Side-chain swaps in a minibinder against uridine-cytidine kinase B

The target was uridine-cytidine kinase B from Dictyostelium discoideum.

Target sequence: MKYMENNNTSHSKHPFIIGVTGGTASGKTTVCDEIMKRLENKRIAIICLDSFYRPLSKEDRETVASYNFDHPDAFDWSLVENALRDLKDGKDIEIPTYCFKSHSRLEETVGLGDVDVILFEGILSFYTQSLREQMDIKIFVDTDSDTRLSRRVMRDIAERGRSLEGVLYQYEKFVKPAFDDYILPTKKHADVIIPRGADNVVAIDLIVQHISSKLSEKESFRKSQGQLNVNGGSNTASSVNHA

Starting binder sequence: MEKYAVVIDIDGIDYKFFRESENTLISKIDENNYFLLYLEEGILDVYIGNEHILSFKLTEEETEEVYRVIARN

A model of the two together, with the target as the first chain:
């Protein structure tokens, strides 16, 4: 009897794309990390929107304290939209790398391809329709603003060497207005909303179950299309009751 | 003797929803664990231990189907 080796590359060339958004310091990265840990037997990559910041002009570098990194204009949308579209089409991509110390795009890139699941996270992950169209699930991490401010202050002082006055100035001038004007309105596009952020471990467990269900559903649809699926109840839940 | 308004499949499990108010349906698993569906918003809230854990947003198609079914009941 002939058998196929377990080195069969029948994994999807079209990754399942999960968008994750929320305000600064909402816990988006932690939610992504916890999902990645719990999605067993999947090749998973995390893509951060902040890798796609536009290089600053000389003028902007000279006045970087006045530059609004939370504004949509700060991001290279064509680059990120092309990258996500290429990934959805099963193509390999190169992800830029960004130096937050020098506020510049580095020459190095990170190659990405041959993955089952992409977690695409950022403060403005849902900003453009082109990005939203590539995502199979959209998650909004809805952490209270006072919690996010507290986390941002602690992080920026402890890890980035900033003054309290500088952090609060940046928050009031740029971060809070950008959240209200650009980030919060994208919550309407979410398929799943997580209150209290990454501390909500029960929600993370439920989200992983939901993702697993959607992955199984997509695999079943793909197999049906390859077999010229006869439309026998696969568009309703009743088809499950007759197996 | 309760009449359910609709049955909704959530991740492969069927849940019976009962009308709680003009805009809400509820599916109680037990006293502390339940789903609340807000019909106009198309939002399904999950409660565990009487705490709101997360929200799912129904698609427009799912929302329309819910309205169609409850209108017949």
């Amino acid at each position: 009897m002939k058998y196929m080796e377990n080195n069969n590359t029948s994994h999807s060339k079209h990754p399942f794309i999960i968008g994750v958004t929320g305000g600064t310091a909402s816990g988006k990265t932690t939610v992504c990390d916890e999902i990645m840990k719990r999605l067993e037997n999947k090749r998973i990559a995390i893509i951060c929107l902040d890798s796609f910041y536009r290089p600053l002009s000389k003028e902007d570098r000279e006045t970087v304290a006045s530059y609004n990194f939370d504004h949509p204009d700060a991001f290279d949308w064509s680059l990120v939209e092309n990258a996500l579209r290429d990934l959805k089409d099963g193509k390999d991509i190169e992800i830029p790398t960004y130096c937050f110390k020098s506020h510049s795009r580095l020459e190095e890139t990170v190659g990405l391809g041959d993955v089952d699941v992409i977690l695409f996270e950022g403060i403005l992950s849902f900003y453009t329709q082109s990005l939203r169209e590539q995502m199979d699930i959209k998650i909004f991490v809805d952490t209270d603003s006072d919690t996010r401010l507290s986390r941002r202050v602690m992080r920026d002082i402890a890890e980035r060497g900033r003054s309290l006055e500088g952090v609060l100035y940046q928050y009031e001038k740029f971060v809070k207005p950008a959240f209200d004007d650009y980030i919060l309105p994208t919550k309407k596009h979410a398929d799943v909303i997580i209150p209290r952020g990454a501390d909500n471990v029960v929600a993370i467990d439920l989200i992983v179950q939901h993702i697993s269900s959607k992955l199984s559903e997509k695999e079943s649809f793909r197999k049906s299309q390859g077999q010229l699926n006869v439309n026998g109840g696969s568009n309703t839940a009743s088809s499950v009751n007759h197996a | 003797m309760e009449k359910y308004a609709v049955v909704i499949d959530i991740d492969g499990i069927d849940y019976k929803f009962f009308r709680e108010s003009e805009n809400t349906l509820i599916s109680k698993i037990d006293e502390n664990n339940y789903f609340l569906l807000y019909l106009e918003e198309g939002i399904l809230d999950v409660y565990i231990g009487n705490e709101h854990i997360l929200s799912f947003k129904l698609t427009e198609e799912e929302t329309e189907e819910v309205y169609r079914v409850i209108a017949r009941n």

All structures and effects on binding described here were computed predictions, not measurements.

Design 1 swapped E to F at position 20, T to S at position 63 and R to E at position 72 of the starting binder. None of the old residues had steady target contact. Against the starting binder, the current lead, predicted binding was equivalent, and the swaps were dropped. The new residues also stayed off the target, which probably explained the indifference.

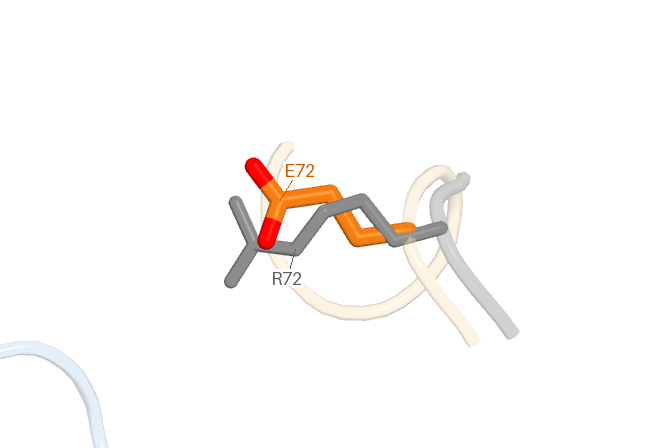
R to E at position 72, old binder overlaid on the new pose, with the old side chain gray and the new orange; target residues, blue in close-ups, were too distant to draw. Only one of the repeated predictions is pictured each time, with dashes for its possible hydrogen bonds; the text follows the consensus of the predictions, so the two can differ.

Design 2 swapped E to W at position 51, in binder strand 6, where the glutamate had formed a salt bridge with target R196. If tested, it would be expected to come out behind the current lead. No reliable binding pose emerged, leaving the cause uncertain, although the bulky indole may have been hard to accommodate there.

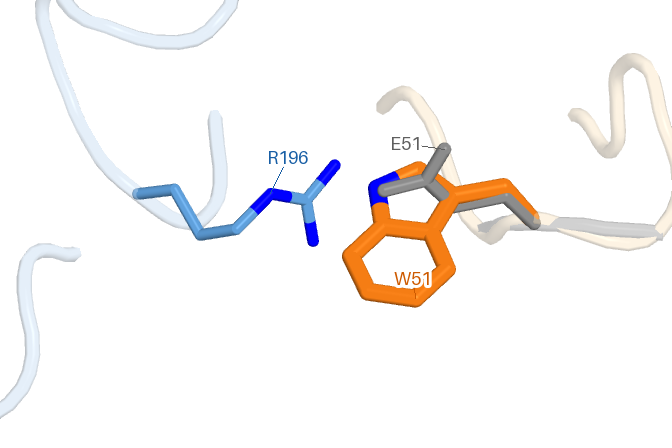
E to W at position 51 with target R196, old binder overlaid on the new pose.

Design 3 swapped H to D at position 52, I to W at position 53 and F to N at position 56. Their side chains had rested, respectively, on target P195, on V202 and A203, and on V192 and H210. The variant was predicted to bind far worse and could not be placed reliably. Adding charge, bulk and polarity along a largely nonpolar surface was the likely cause, but no swap could be singled out.

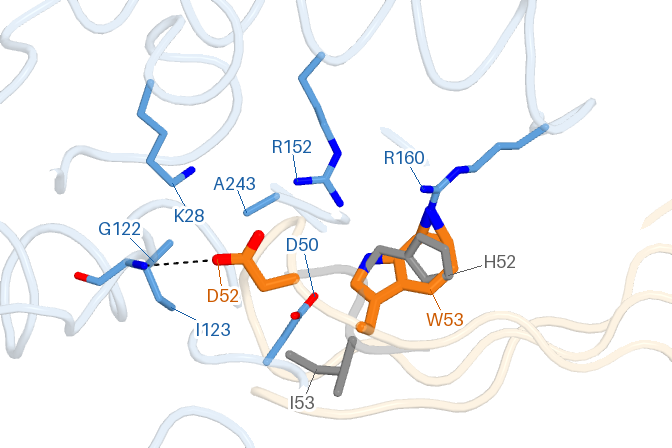
H to D at position 52 and I to W at position 53, old binder overlaid on the new pose, with target residues including K28, D50 and R152.

Design 4 swapped I to L at position 8, H to L at position 52 and I to Q at position 53. Binder I8 had lacked steady contact, H52 had touched target P195, and I53 had touched target V202 and A203. The takeaway was a slight predicted improvement, and this became the current lead. Binder Q53 added side-chain hydrogen bonds to target R196 and N200, L52 kept the backbone bond to target R196, and L8 grazed target V240. In the shifted pose, binder I48 reached target L206 and binder L54 reached target I194. Any of these changes could have contributed.

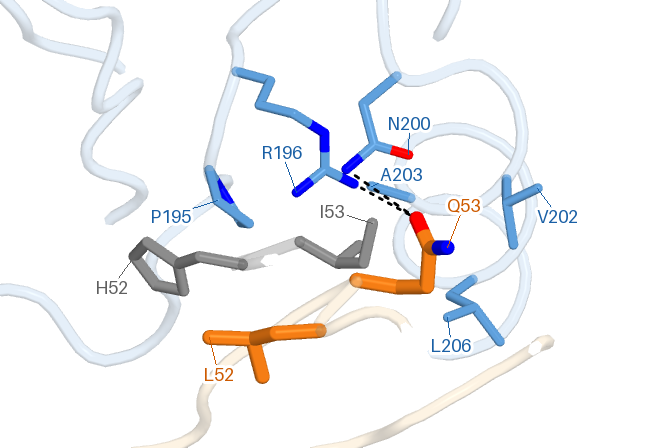
I to Q at position 53 and H to L at position 52, with target P195, R196, N200 and V202.

Design 5 swapped Q to I at position 53, removing the amide that had bonded to target R196 and N200. Relative to the current lead, computed binding was about the same, and Q53 stayed. Isoleucine kept the backbone bond to target N200 and lay against V202 and A203, so nonpolar contact apparently substituted for the side-chain hydrogen bonds.

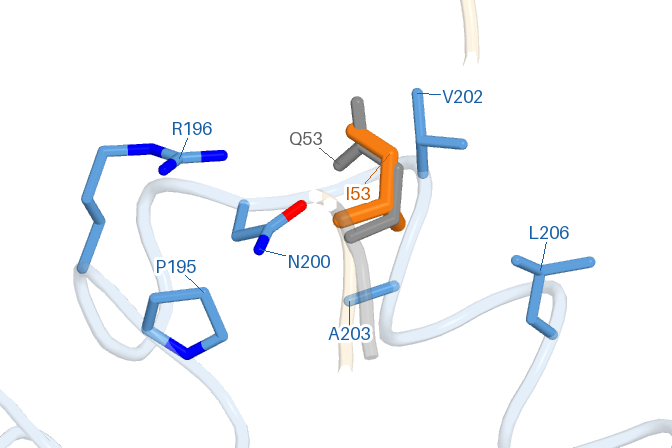
Q to I at position 53, with target R196, N200, V202 and A203.

Design 6 swapped D to F at position 11, I to K at position 48 and N to R at position 73. Binder D11 had hydrogen-bonded to target H210, I48 had touched target V202 and L206, and N73 had no steady partner. In a test, it would be expected to trail the current lead. Its pose was uncertain. Losing the polar bond or placing a charge against nonpolar helix residues could each have been responsible.

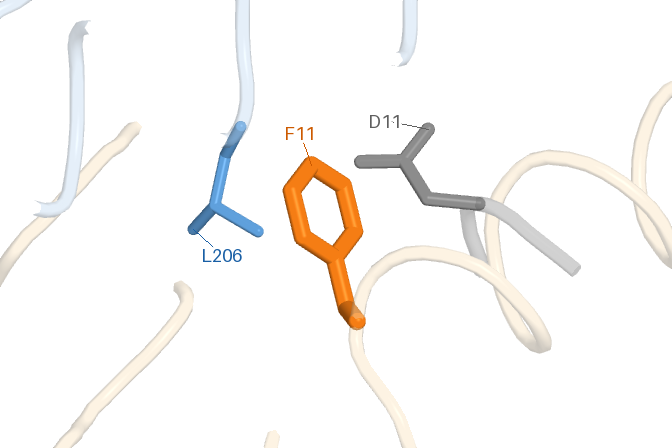
D to F at position 11 with target L206, old binder overlaid on the new pose.

Design 7 swapped V to A at position 6, L to H at position 52 and V to I at position 69. Binder V6 had been off the interface, L52 had bonded through its backbone to target R196, and V69 had touched target H242. The variant probably bound worse, according to the prediction. Binder H52 kept that bond and met target P195, while I69 touched target N241 and H242. Binder I48 lost target L206, which may have mattered, as might weaker internal packing around the smaller alanine.

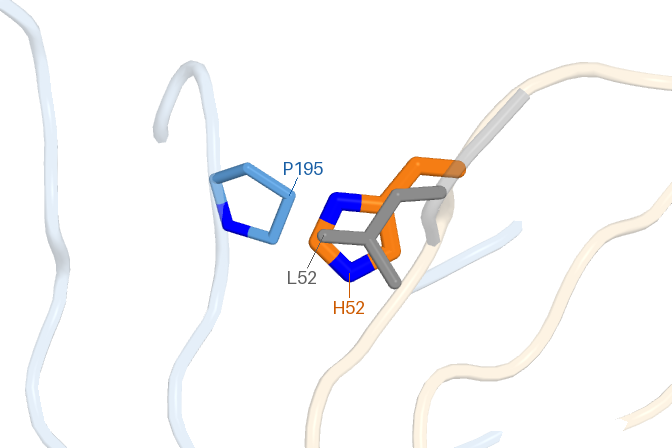
L to H at position 52, with target P195.

Design 8 swapped D to Y at position 14, E to D at position 51 and R to W at position 72. Only E51 had engaged the target, through its salt bridge. Predicted binding held steady, and the lead was unchanged. Binder Y14 and W72 reached N231 and V240 in the target's C-terminal tail, while the shorter D51 lost target R196. The salt bridge therefore seemed dispensable, unless the tail contacts compensated.

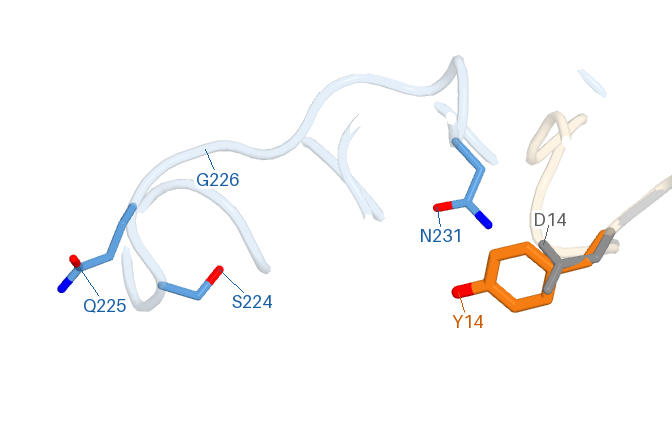
D to Y at position 14, with target S224, Q225, G226 and N231.

Design 9 swapped S to I at position 55, E to Q at position 62 and V to I at position 69. Binder S55 had paired backbone to backbone with target I193, E62 had no steady partner, and V69 had touched target H242. Against the current lead, predicted binding was far better, and all three swaps were carried forward. Binder I55 kept the pairing and added side-chain packing against target I193, whereas Q62 and I69 made no lasting contact. Isoleucine is nonpolar and favors strands, making position 55 the likeliest contributor, although it was not changed alone.

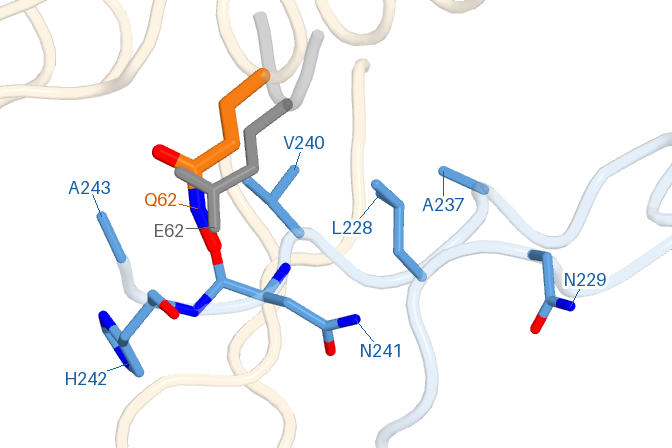
E to Q at position 62, with target residues including L228, N229, V240 and H242.

Design 10 swapped V to L at position 6, I to L at position 10 and L to M at position 54. Only L54 had been in contact, nestled among target V192, I194, A203, L206 and I207. If tested, this design would be expected to fall slightly behind the current lead. Binder L10 reached target V230, but M54 lost target I194 and A203, suggesting that methionine filled the pocket less well than branched leucine.

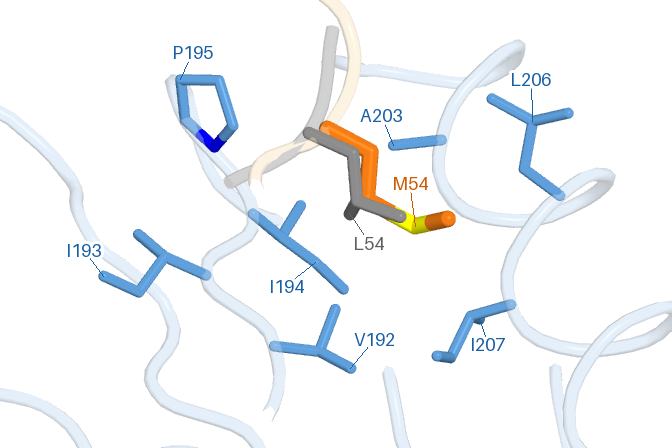
L to M at position 54, with target V192, I194, A203, L206 and I207.

Design 11 swapped K to E at position 3, Q to I at position 53 and Q to E at position 62. Binder K3 had brushed target N235, Q53 had bonded to target R196 and N200, and Q62 had been unengaged. The variant was predicted to bind about equally and was not kept. Neither glutamate held a contact, and I53 again traded side-chain bonds for target A203. Binder Q62 thus seemed unnecessary for the earlier gain.

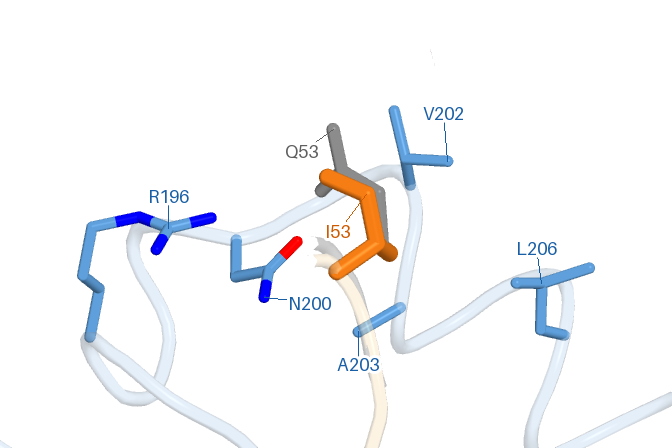
Q to I at position 53, with target R196, N200, V202, A203 and L206.

Design 12 swapped G to L at position 12, L to W at position 54 and R to E at position 72. Binder G12 had skimmed target S213, L54 had filled the nonpolar pocket, and R72 had no steady contact. The takeaway was a large predicted deterioration, with no dependable pose. Tryptophan was plausibly too large for the pocket, though replacing a flexible loop glycine could also have hurt.

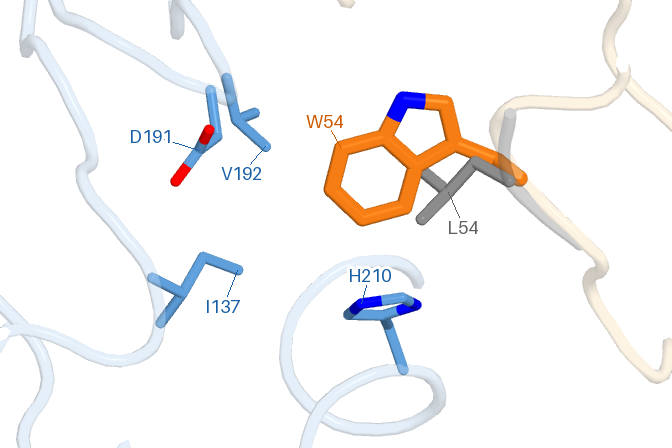
L to W at position 54, old binder overlaid on the new pose, with target I137, D191, V192 and H210.

Design 13 swapped V to L at position 7, I to N at position 55 and K to Y at position 57. Binder V7 had been off the interface, I55 and K57 had both touched target I193, and K57 had also bonded to the backbone of target K188. Compared with the current lead, computed binding was far worse. In a different pose, L7 remained unengaged, and N55 and Y57 kept their backbone pairing and contact with target I193, but the K188 bond disappeared. Polar asparagine probably suited that nonpolar neighbor poorly, although tyrosine may have shared the blame.

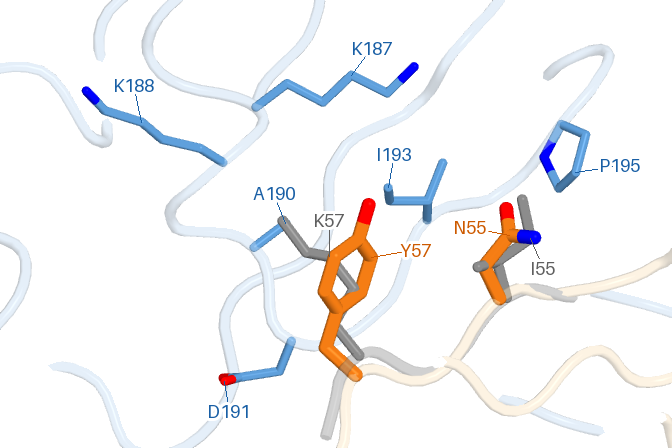
K to Y at position 57 and I to N at position 55, with target K188, D191 and I193.

Design 14 swapped Q to I at position 53, F to H at position 56 and T to W at position 59. Binder Q53 had bonded to target R196 and N200, F56 had lain against target V192 and H210, and T59 had no steady partner. If tested, it would be expected to finish far behind the current lead. No convincing pose was found. Because isoleucine had been tolerated at position 53, suspicion fell on the smaller, more polar ring at 56 or the added bulk at 59.

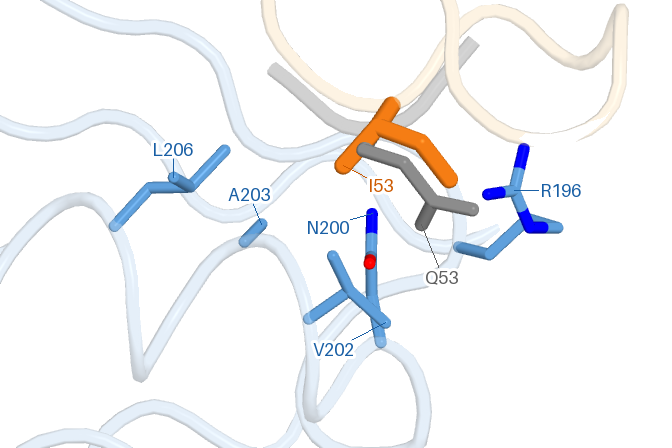
Q to I at position 53, with target R196, N200, V202 and A203.

Design 15 swapped Y to F at position 4, D to K at position 14 and L to H at position 52. Binder Y4 had touched target N235, D14 had been unengaged, and L52 had rested on target P195. The variant bound far worse in the prediction. Binder F4 touched target S234 and N235, K14 reached target A237, and H52 kept its backbone bond but lost target P195. Leucine may have suited the proline better, though the contacts hardly explained so large a drop.

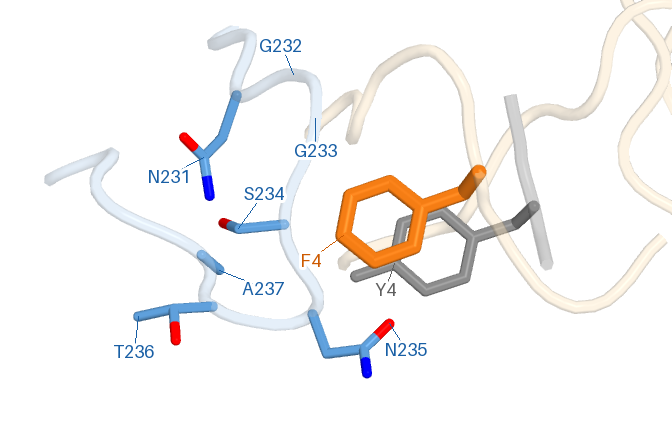
Y to F at position 4, with target residues N231 through A237.

Design 16 swapped K to L at position 57, where lysine had bonded to the backbones of target K188 and D191 and touched I193. Predicted binding improved, and this became the current lead. Binder L57 gave up the bond to target K188, kept the pairing with D191, and lay against both A190 and I193. This isolated swap suggested that a compact nonpolar side chain suited the site better than a long, charged one.

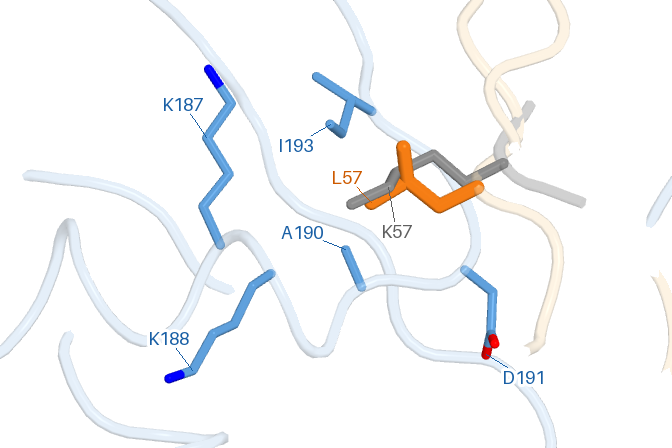
K to L at position 57, with target K188, A190, D191 and I193.

Design 17 swapped D to K at position 14, Q to I at position 53 and I to S at position 55. Binder D14 had lacked contact, Q53 had bonded to target R196 and N200, and I55 had leaned on target I193. Against the current lead, the predicted result was worse. Binder K14 stayed clear, I53 touched target V202, A203 and L206, and S55 retained only its backbone pairing. Lost packing against target I193 was the likeliest cause, consistent with design 9.

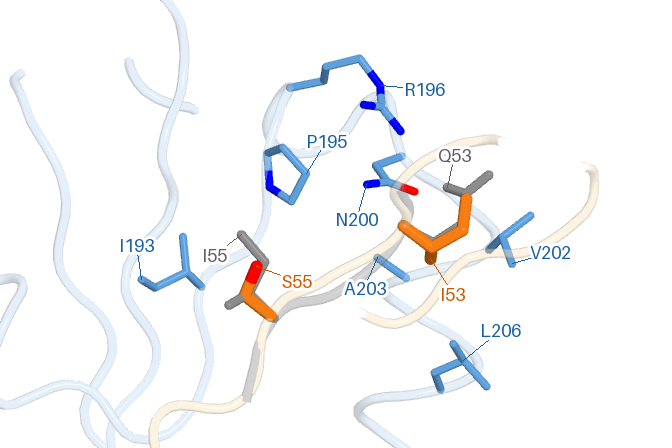
Q to I at position 53 and I to S at position 55, with target I193, N200, V202 and A203.

Design 18 swapped D to E at position 9, D to N at position 11 and L to K at position 57. Binder D9 had been unengaged, D11 had contacted target H210 and S213, and L57 had touched target A190 and I193. In a test, it would be expected to lag far behind the current lead. Binder E9 bonded to target S238, N11 bonded to target H210 and the L206 backbone, and K57 regained target K188 but lost the nonpolar contacts. Reversing design 16 probably explained part of the loss, and the added hydrogen bonds did not offset it.

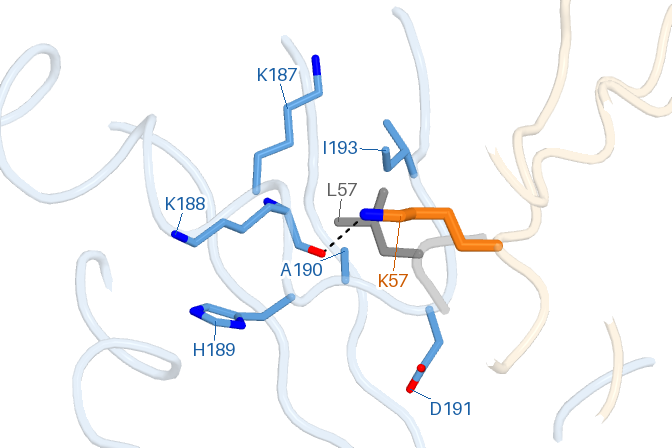
L to K at position 57, with target K188, A190, D191 and I193.

Design 19 swapped Q to I at position 53, where glutamine had still bonded to target R196 and N200. The variant was predicted to bind about equally, and the current lead stood. Binder I53 kept the backbone bond to target N200 and touched V202 and A203, again suggesting that either side chain served.

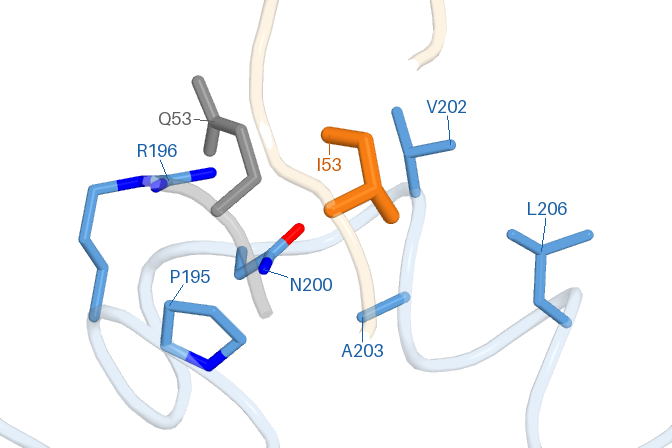
Q to I at position 53, with target P195, R196, N200, V202 and A203.

The best overall was design 16, predicted to bind far better than the starting binder, with a confidently modelled interface. It carried L8, L52 and Q53 from design 4, I55, Q62 and I69 from design 9, and its own L57.

Final binder sequence: MEKYAVVLDIDGIDYKFFRESENTLISKIDENNYFLLYLEEGILDVYIGNELQLIFLLTEEQTEEVYRIIARN

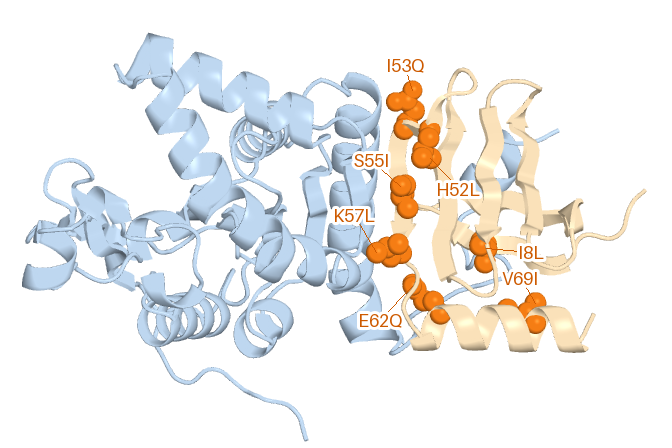
The final complex, with the target pale blue, the binder pale orange and side chains differing from the start as orange spheres.

Overall, the predictions favored a binder strand, positions 51 to 57, that paired with the backbone of target D191 and I193 and covered the surrounding surface with fitted nonpolar side chains. The clearest preferences were leucine at 57, against target A190 and I193, and, less directly, isoleucine at 55, also against I193. Grouped swaps supported leucine at 54 in the pocket of target V192, I194, L206 and I207, phenylalanine at 56 against target V192 and H210, and leucine at 52 beside target P195. Position 53 accepted glutamine or isoleucine. Outside this strand, binder I48 against target V202 and L206, and binder D11 bonded to target H210, appeared worth retaining. The predictions disfavored tryptophan at 51 and designs containing tryptophan at 53 or 54 or polar replacements at 48, 52 and 55 to 57. Extra contacts with the target's C-terminal tail brought no dependable predicted benefit.